# A nanobody at the surface of a bacterial immunity protein

The starting design is a 112-residue nanobody that sets its three binding loops, CDR1 to CDR3, against a largely helical face of a bacterial Immunity protein 63 domain-containing protein. Structures and binding effects alike are computed, so they are informed guesses rather than measurements.

Target: MARKIDAPIEFLPAIGRSPYDAEPHVEIRNGELFYVVVERGKEIRRDKAVDLDDLLYLIFKTITFDMACRYLIRLGTDSTDQRSIIFSKQEELLGILNEEWKLLVQVEHAEV

Starting nanobody: EVQLVESGGGLVQAGGSLRLSCVASGIRFSFARAAWYRQPPGNERDWVATIRILTTNYADSVKGRFTVSRDNAKNTLYLQMNSLEPEDTATYYCWDQDRDIWGQGTLVTVSS

Computed backbone of the complex, before any changes:
């Protein structure tokens, strides 16, 4: 999956607790899957995944968001439409991986 | 201030059917990643079904008997339960996974 969108290897989450302040990671606890985001040593989000596909969605939603932010930076634009550019790029990247994932994130973007 | 309210529970004889509803309130709401869970008396909460944009999935114990569906115009999630067994006795909860909110539950009792 990461190769289909040229995702950097360093974006892939670690398994277990985060080794770094801002790196997301995957936890398995009592047979349940969690995607955990840590910033500056503080857990800021913990998402329960119901199965592997759901976990992969959470992982690649984060990866593609970061890639979209980097895409915006490489454009070098001062556009006031930066959120729209990021959202469109993330939707494009997720759509390469999985049509369902593109549709899911589009619903989230429409609610912002 | 989004709230989920389940309804449709009650007492039913084995072999019977019930339809549960989960109504969501709130501006700019749609069920995109949602699920039904159940908690049998004295036991932990168990996954029952998930619904996404294009796909649905079911626990093996309910597959073929239960059907999850959604009516976006009414912000309502449904669980159709057929061929009920005493082992289906539980409090049933809907879960909006993206917002991590749960309803208060509706009790289903299946008598032999």
């Amino acid at each position: 999956m990461a190769r289909k969108i040229d995702a950097p290897i360093e974006f892939l989450p670690a398994i277990g607790r985060s080794p770094y302040d801002a790196e997301p990671h995957v936890e398995i606890r009592n047979g349940e899957l969690f995607y955990v985001v840590v910033e500056r040593g503080k857990e800021i989000r913990r998402d329960k995944a119901v199965d592997l596909d759901d976990l992969l969605y959470l992982i690649f939603k984060t990866i593609t968001f970061d890639m979209a932010c980097r895409y915006l930076i490489r454009l070098g634009t001062d556009s006031t439409d930066q959120r729209s550019i990021i959202f469109s790029k993330q939707e494009e990247l997720l759509g390469i991986l999985n049509e369902e994932w593109k549709l899911l994130v589009q619903v989230e973007h429409a609610e912002v | 201030e989004v709230q989920l309210v389940e309804s449709g529970g009650g007492l039913v004889q084995a072999g019977g059917s019930l339809r549960l509803s989960c109504v969501a309130s709130g501006i700019r709401f749609s069920f995109a990643r949602a699920a039904w869970y159940r908690q049998p008396p004295g036991n932990e909460r168990d996954w029952v079904a998930t619904i996404r944009i294009l796909t649905t999935n079911y626990a093996d114990s309910v597959k073929g008997r239960f059907t999850v569906s959604r009516d976006n115009a009414k912000n309502t999630l449904y669980l159709q339960m057929n061929s009920l067994e005493p082992e289906d006795t539980a409090t049933y909860y809907c879960w909006d996974q993206d917002r991590d909110i749960w309803g208060q539950g509706t009790l289903v009792t299946v008598s032999s």

Numbering runs sequentially along each chain rather than by an antibody scheme, and residues are the nanobody's unless assigned to the target.

Arg33 and Arg52 form salt bridges with target Asp54. Ile53, Leu54 and Thr55 hydrogen-bond to target Glu100, beside a greasy patch of target Leu103, Leu104 and Val107. In CDR3, Trp95 rests on target Lys48 and Val50, Asp98 lies near target Glu108, and Arg99 pairs with target Glu111. Each mutant is made from, and compared with, the best design so far: the incumbent.

## The CDR1 and CDR2 loops

Problem: What happens when CDR2 receives both R52G and L54E?

Solution: Predicted affinity decreases sharply, and the mutant has no reliable binding pose. Arg52 pairs with target Asp54 and lies against target Glu100 and Leu104, while Leu54 covers target Glu99, Glu100 and Leu103. Glycine removes a positive charge and glutamate brings a negative one to an acidic surface, so either could be responsible.

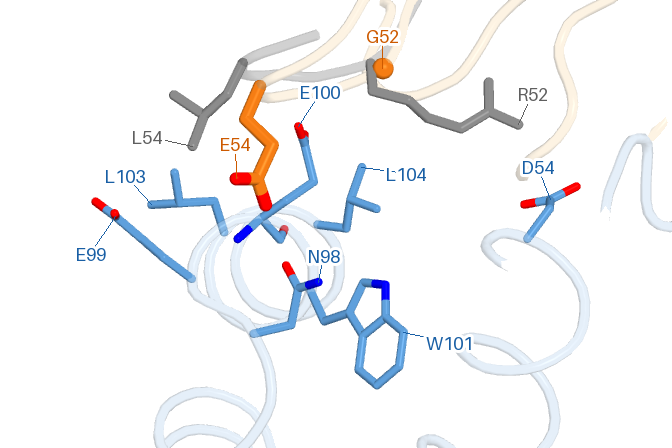
R52G and L54E are overlaid on the earlier pose near target Asp54, Glu99, Glu100 and Leu104, with old side chains gray, new ones orange and target residues blue. Only one of the repeated predictions is pictured each time, with dashes for its possible hydrogen bonds; the discussion ignores those that don't recur across predictions.

Problem: How does F29N, in CDR1, compare with the starting design?

Solution: It is predicted to be advantageous and becomes the incumbent. Phe29 only grazes target Glu111, and Asn29 only grazes target Val107 and Glu111, so the contacts explain little. A small polar residue may suit this charged edge better than an aromatic ring.

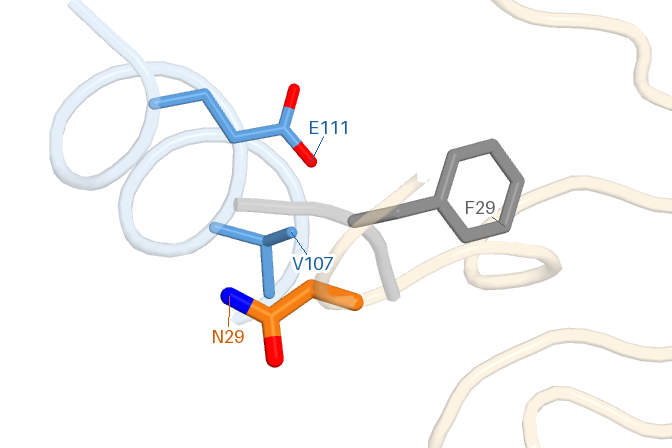
F29N is shown with target Val107 and Glu111.

Problem: What is the effect of R33K in CDR1?

Solution: The substitution is predicted to be severely damaging, with no dependable pose. Arg33 bridges to target Asp54 while lying against target Tyr57 and Leu104. Lysine keeps the charge but lacks the flat guanidinium group, which suggests that shape and hydrogen-bond geometry matter too.

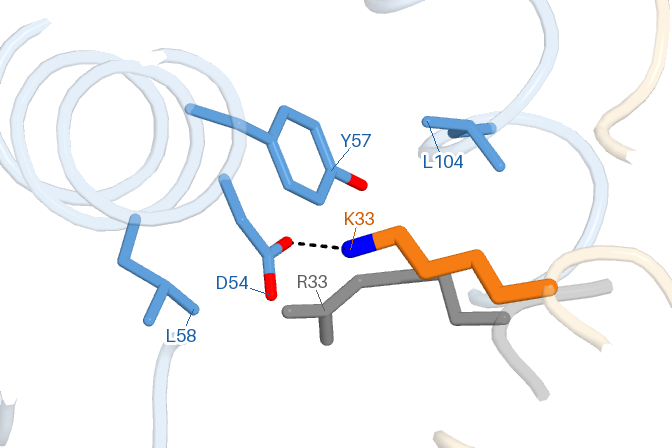
R33K is shown with target Asp54, Tyr57 and Leu104.

## The edges of the interface

Problem: How does the design respond to D100Q in CDR3?

Solution: Predicted affinity is essentially unchanged, and the incumbent stays. Asp100 has no consistent contact, whereas Gln100 reaches target Asp47 and Lys48 and hydrogen-bonds to that lysine's backbone. Framework Tyr37 also bonds to target Lys48, and Trp47 meets target Val50. Arg33, however, sits close to the like-charged target Lys61, which may offset these gains.

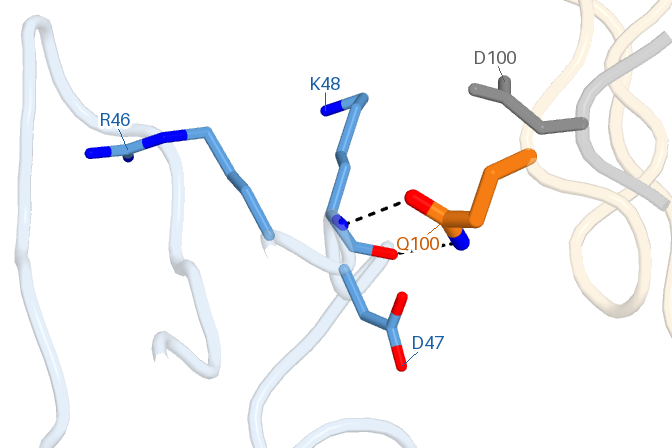
D100Q is shown with target Arg46, Asp47 and Lys48.

Problem: What follows from A32P in CDR1?

Solution: Proline is predicted to be tolerated, without displacing the incumbent. Ala32 rests on target Val107; Pro32 keeps that contact and adds target Leu104, while Asn29 settles against target Glu111. The compact nonpolar ring appears to fit the patch about as well as a methyl group.

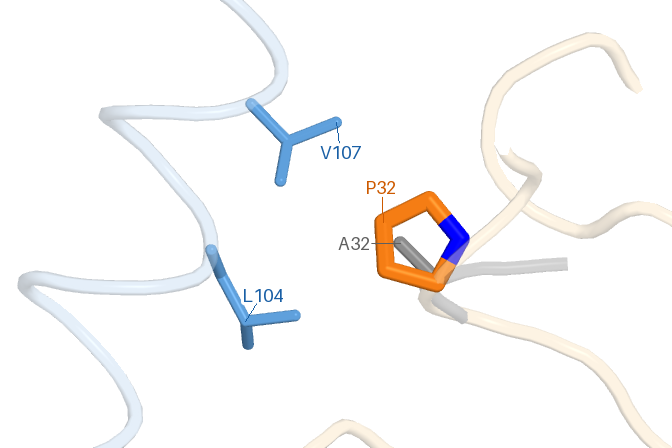
A32P is shown with target Leu104 and Val107.

Problem: How do T55K and N57D fare together in CDR2?

Solution: Predicted affinity decreases. Lys55 gains a salt bridge to target Asp53 but gives up threonine's hydrogen bond to target Glu100, and Arg52 also loses touch with that glutamate. Trp95 gains contact with target Val50, while neither Asn57 nor Asp57 engages the target consistently. The weakened hold on target Glu100 may be the cost, though the added negative charge could contribute.

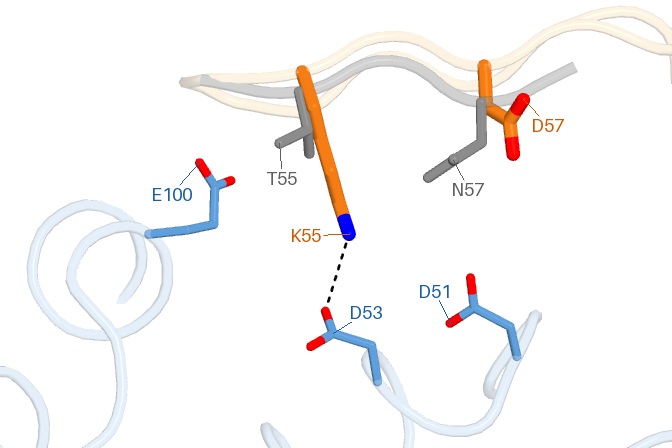
T55K and N57D are shown with target Asp51, Asp53 and Glu100.

## Against the target's helices

Problem: What does I53Y do in CDR2?

Solution: It is predicted to be highly damaging, and no convincing complex forms. Ile53 nestles against target Leu103 and Leu104, with a backbone hydrogen bond to target Glu100. Tyrosine's long, rigid side chain probably cannot fit there while keeping the backbone in place.

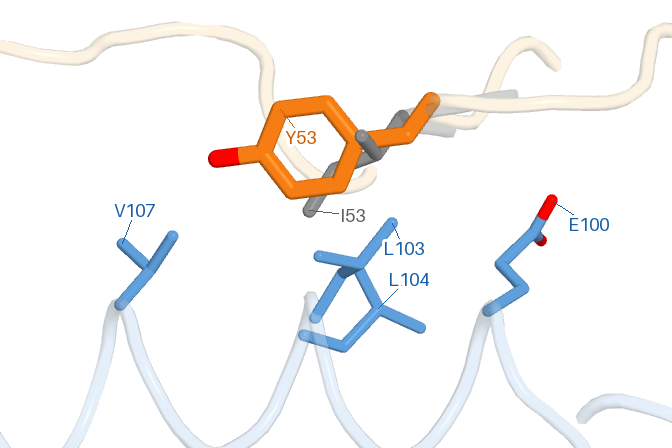
I53Y is shown with target Glu100, Leu103, Leu104 and Val107.

Problem: What is expected when I53K is combined with L54Y?

Solution: A steep decrease in predicted affinity results, with the pose left uncertain. Ile53 and Leu54 both cover target Leu103 and make backbone hydrogen bonds to target Glu100. Lysine would put a charge on the leucine patch, and tyrosine may crowd the helix; the pair cannot show which matters more.

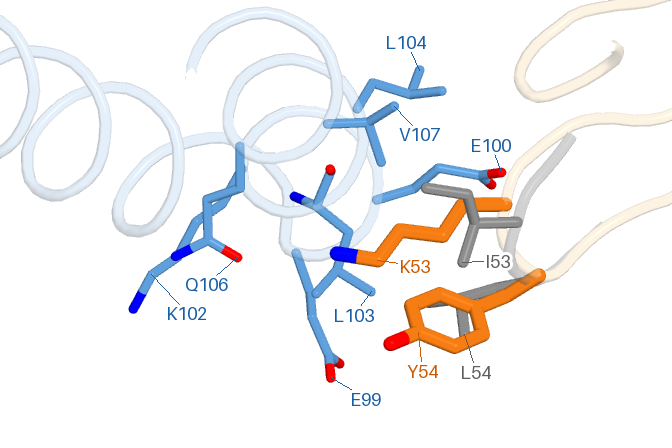
I53K and L54Y are overlaid on the earlier pose near target Glu99, Glu100, Leu103 and Leu104.

Problem: Where does R33E leave the design?

Solution: Predicted affinity decreases drastically, and the nanobody cannot be placed with confidence. Glutamate cannot replace arginine's salt bridge to target Asp54 and would probably repel that residue.

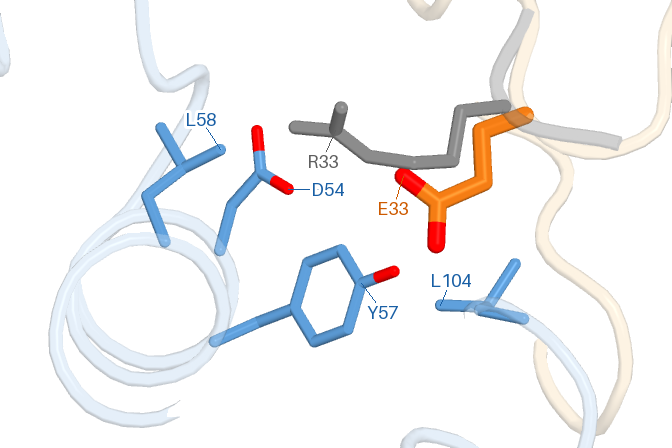
R33E is overlaid on the earlier pose near target Asp54, Tyr57 and Leu104.

Problem: How does R33F perform at the same position?

Solution: Phenylalanine is predicted to be very damaging, again without a settled pose. Its ring might mimic arginine's contact with target Tyr57 and Leu104, but it offers target Asp54 neither a charge nor a hydrogen bond. Nonpolar contact alone seems insufficient.

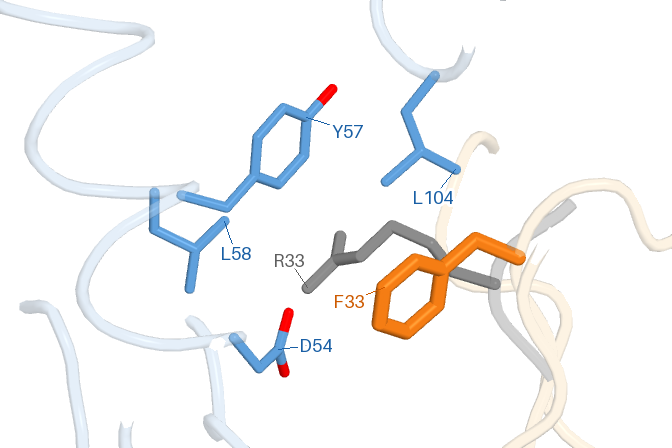
R33F is shown with target Asp54, Tyr57 and Leu104.

Problem: What is the outcome of R52H in CDR2?

Solution: There is a large decrease in predicted affinity and no trustworthy pose. Histidine is shorter than arginine and mostly uncharged at neutral pH, so it likely cannot keep the salt bridge to target Asp54 while spanning target Glu100 and Leu104. This lone substitution shows that position 52 is sensitive in its own right.

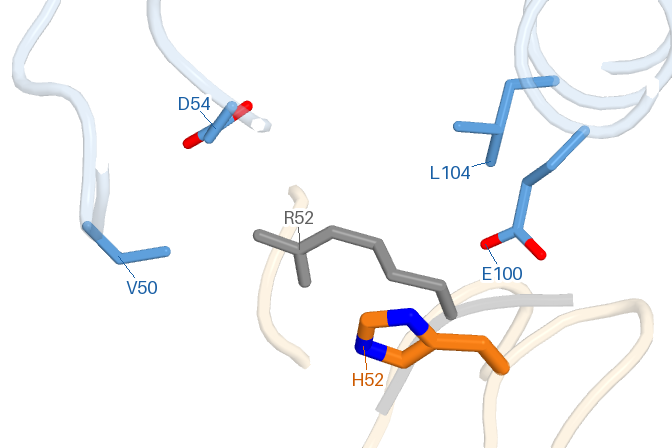
R52H is shown with target Asp54, Glu100 and Leu104.

Problem: What comes of pairing R33N in CDR1 with T50Y in CDR2?

Solution: The pair is predicted to be strongly damaging, leaving no clear binding mode. Asparagine is short and neutral, a poor stand-in for arginine's link to target Asp54. Tyrosine adds bulk where Thr50 touches target Val50. The other Arg33 mutants suggest that R33N could suffice, but T50Y is not tested alone.

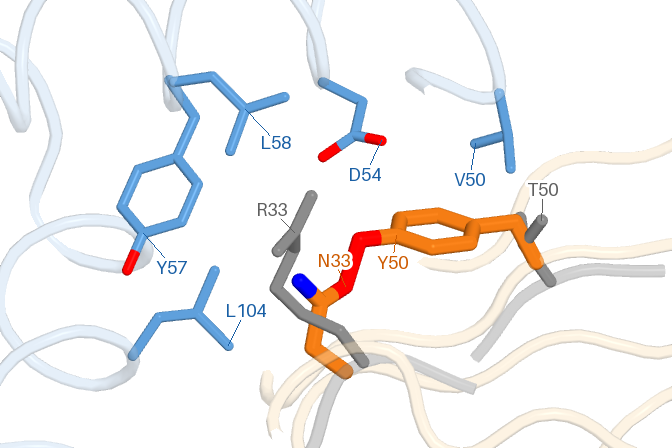
R33N and T50Y are shown with target Val50, Asp54, Tyr57 and Leu104.

## CDR3 and the neighbouring loops

Problem: What does D98N in CDR3 change?

Solution: Predicted affinity increases, and this mutant, which retains F29N, becomes the incumbent. Asp98 has no consistent contact in the previous incumbent, whereas Asn98 lies against target Glu108. Removing the negative charge plausibly lets the loop approach this acidic helix. Tyr37 also gains contact with target Val50, although Arg33 leaves target Leu104 and Gln97 loses its bond to the backbone of target Lys48.

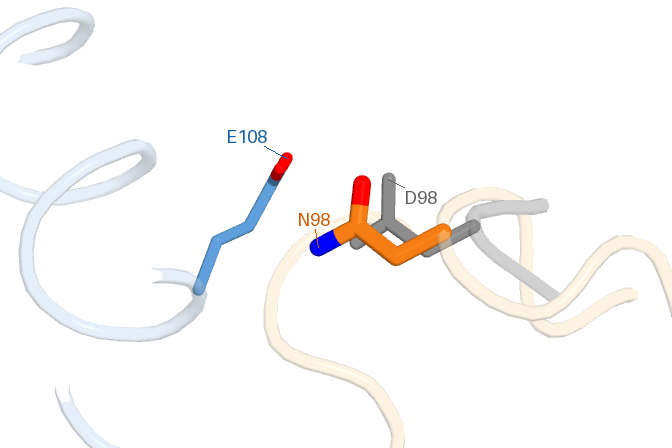
D98N is shown with target Glu108.

Problem: How does a mutant with I53L in CDR2 and D100Q in CDR3 compare?

Solution: The combination is predicted to be damaging. Leu53 keeps isoleucine's contacts with target Glu100, Leu103 and Leu104, and Gln100 again reaches target Asp47 and Lys48. Arg52 gains a salt bridge to target Asp51 but leaves target Leu104, and Thr50 leaves target Val50. Since D100Q is neutral in an earlier background, leucine's different branching is a reasonable but unconfirmed suspect.

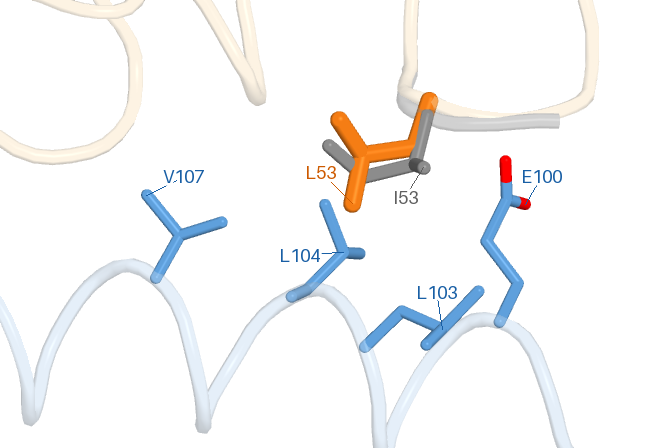
I53L is shown with target Glu100, Leu103, Leu104 and Val107.

Problem: What is the result of A32I in CDR1?

Solution: Predicted affinity decreases greatly. Ile32 still rests on target Val107, as alanine does. Asn98 loses target Glu108, while Arg33 regains target Leu104 and Gln97 its bond to the backbone of target Lys48. These shifts hardly explain so large a penalty. Since proline is tolerated, isoleucine's branched bulk may be the difficulty.

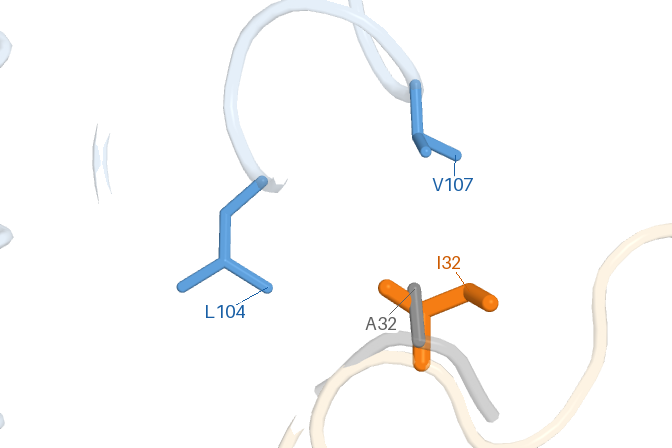
A32I is shown with target Leu104 and Val107.

Problem: What happens when CDR3 carries both Q97S and D100Q?

Solution: The pair is predicted to be advantageous and joins F29N and D98N in the new incumbent. Gln97 hydrogen-bonds to target Asp54, whereas Ser97 only brushes target Val50 and Asp54. Gln100 lies along target Asp47 and Lys48, bonding to the lysine's backbone, and Tyr37 bonds to that lysine too. Arg99 loses its salt bridge to target Glu111, and Arg33 replaces Arg52 on target Leu104. The smaller serine may help CDR3 settle against the target's strand, but neither substitution is tested alone in this background.

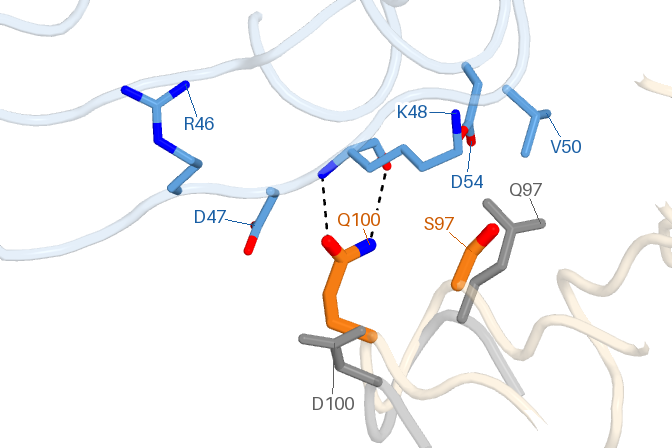
Q97S and D100Q are shown with target Asp47, Lys48, Val50 and Asp54.

Problem: How does the incumbent respond to R33K in CDR1 with L54V in CDR2?

Solution: Predicted affinity decreases, so the incumbent stays. This time Lys33 does form the salt bridge to target Asp54 and touches target Leu104, but it lacks arginine's contact with target Tyr57. Val54 only skims target Glu100, losing leucine's backbone bond there and its reach to target Glu99 and Leu103. Thr55 also lets go of target Glu100, although Arg99 regains target Glu111. Either substitution could contribute.

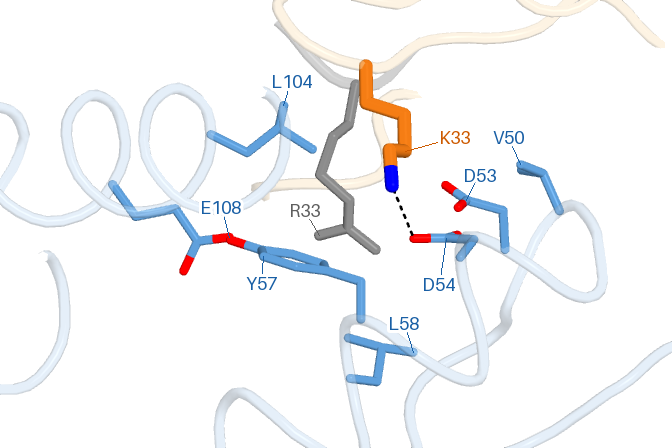
R33K is shown with target Asp54, Tyr57 and Leu104.

## The resulting complex

The best design carries F29N, Q97S, D98N and D100Q. Its predicted affinity is far higher than the starting design's, and its interface is modelled with confidence.

Best design: EVQLVESGGGLVQAGGSLRLSCVASGIRNSFARAAWYRQPPGNERDWVATIRILTTNYADSVKGRFTVSRDNAKNTLYLQMNSLEPEDTATYYCWDSNRQIWGQGTLVTVSS

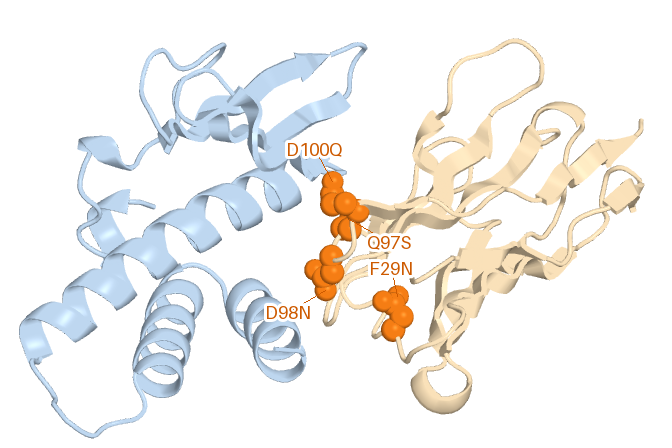
The whole complex shows the target in pale blue, the nanobody in pale orange and side chains changed from the start as orange spheres.

## What the target wants

The predictions favor arginine at positions 33 and 52, facing the target's aspartates. In the best design, Arg33 bridges to target Asp54 and lies against target Tyr57 and Leu104, while Arg52 bridges to target Asp51 and Asp53. Every mutant that replaces either arginine fares worse, even with lysine at 33.

On the helix bearing target Glu100, Leu103 and Val107, they favor aliphatic Ile53 and Leu54, hydrogen-bonding Thr55, and a compact alanine or proline at 32. Bulky or charged replacements here are best avoided, though several are tested only in pairs.

At the edges, neutral polar side chains are preferred: asparagine at 29, asparagine rather than aspartate at 98, and Ser97 together with Gln100, which joins Tyr37, Trp95 and Trp102 around target Lys48. Extra contacts alone do not ensure a predicted gain, least of all when they come with a looser hold on target Glu100.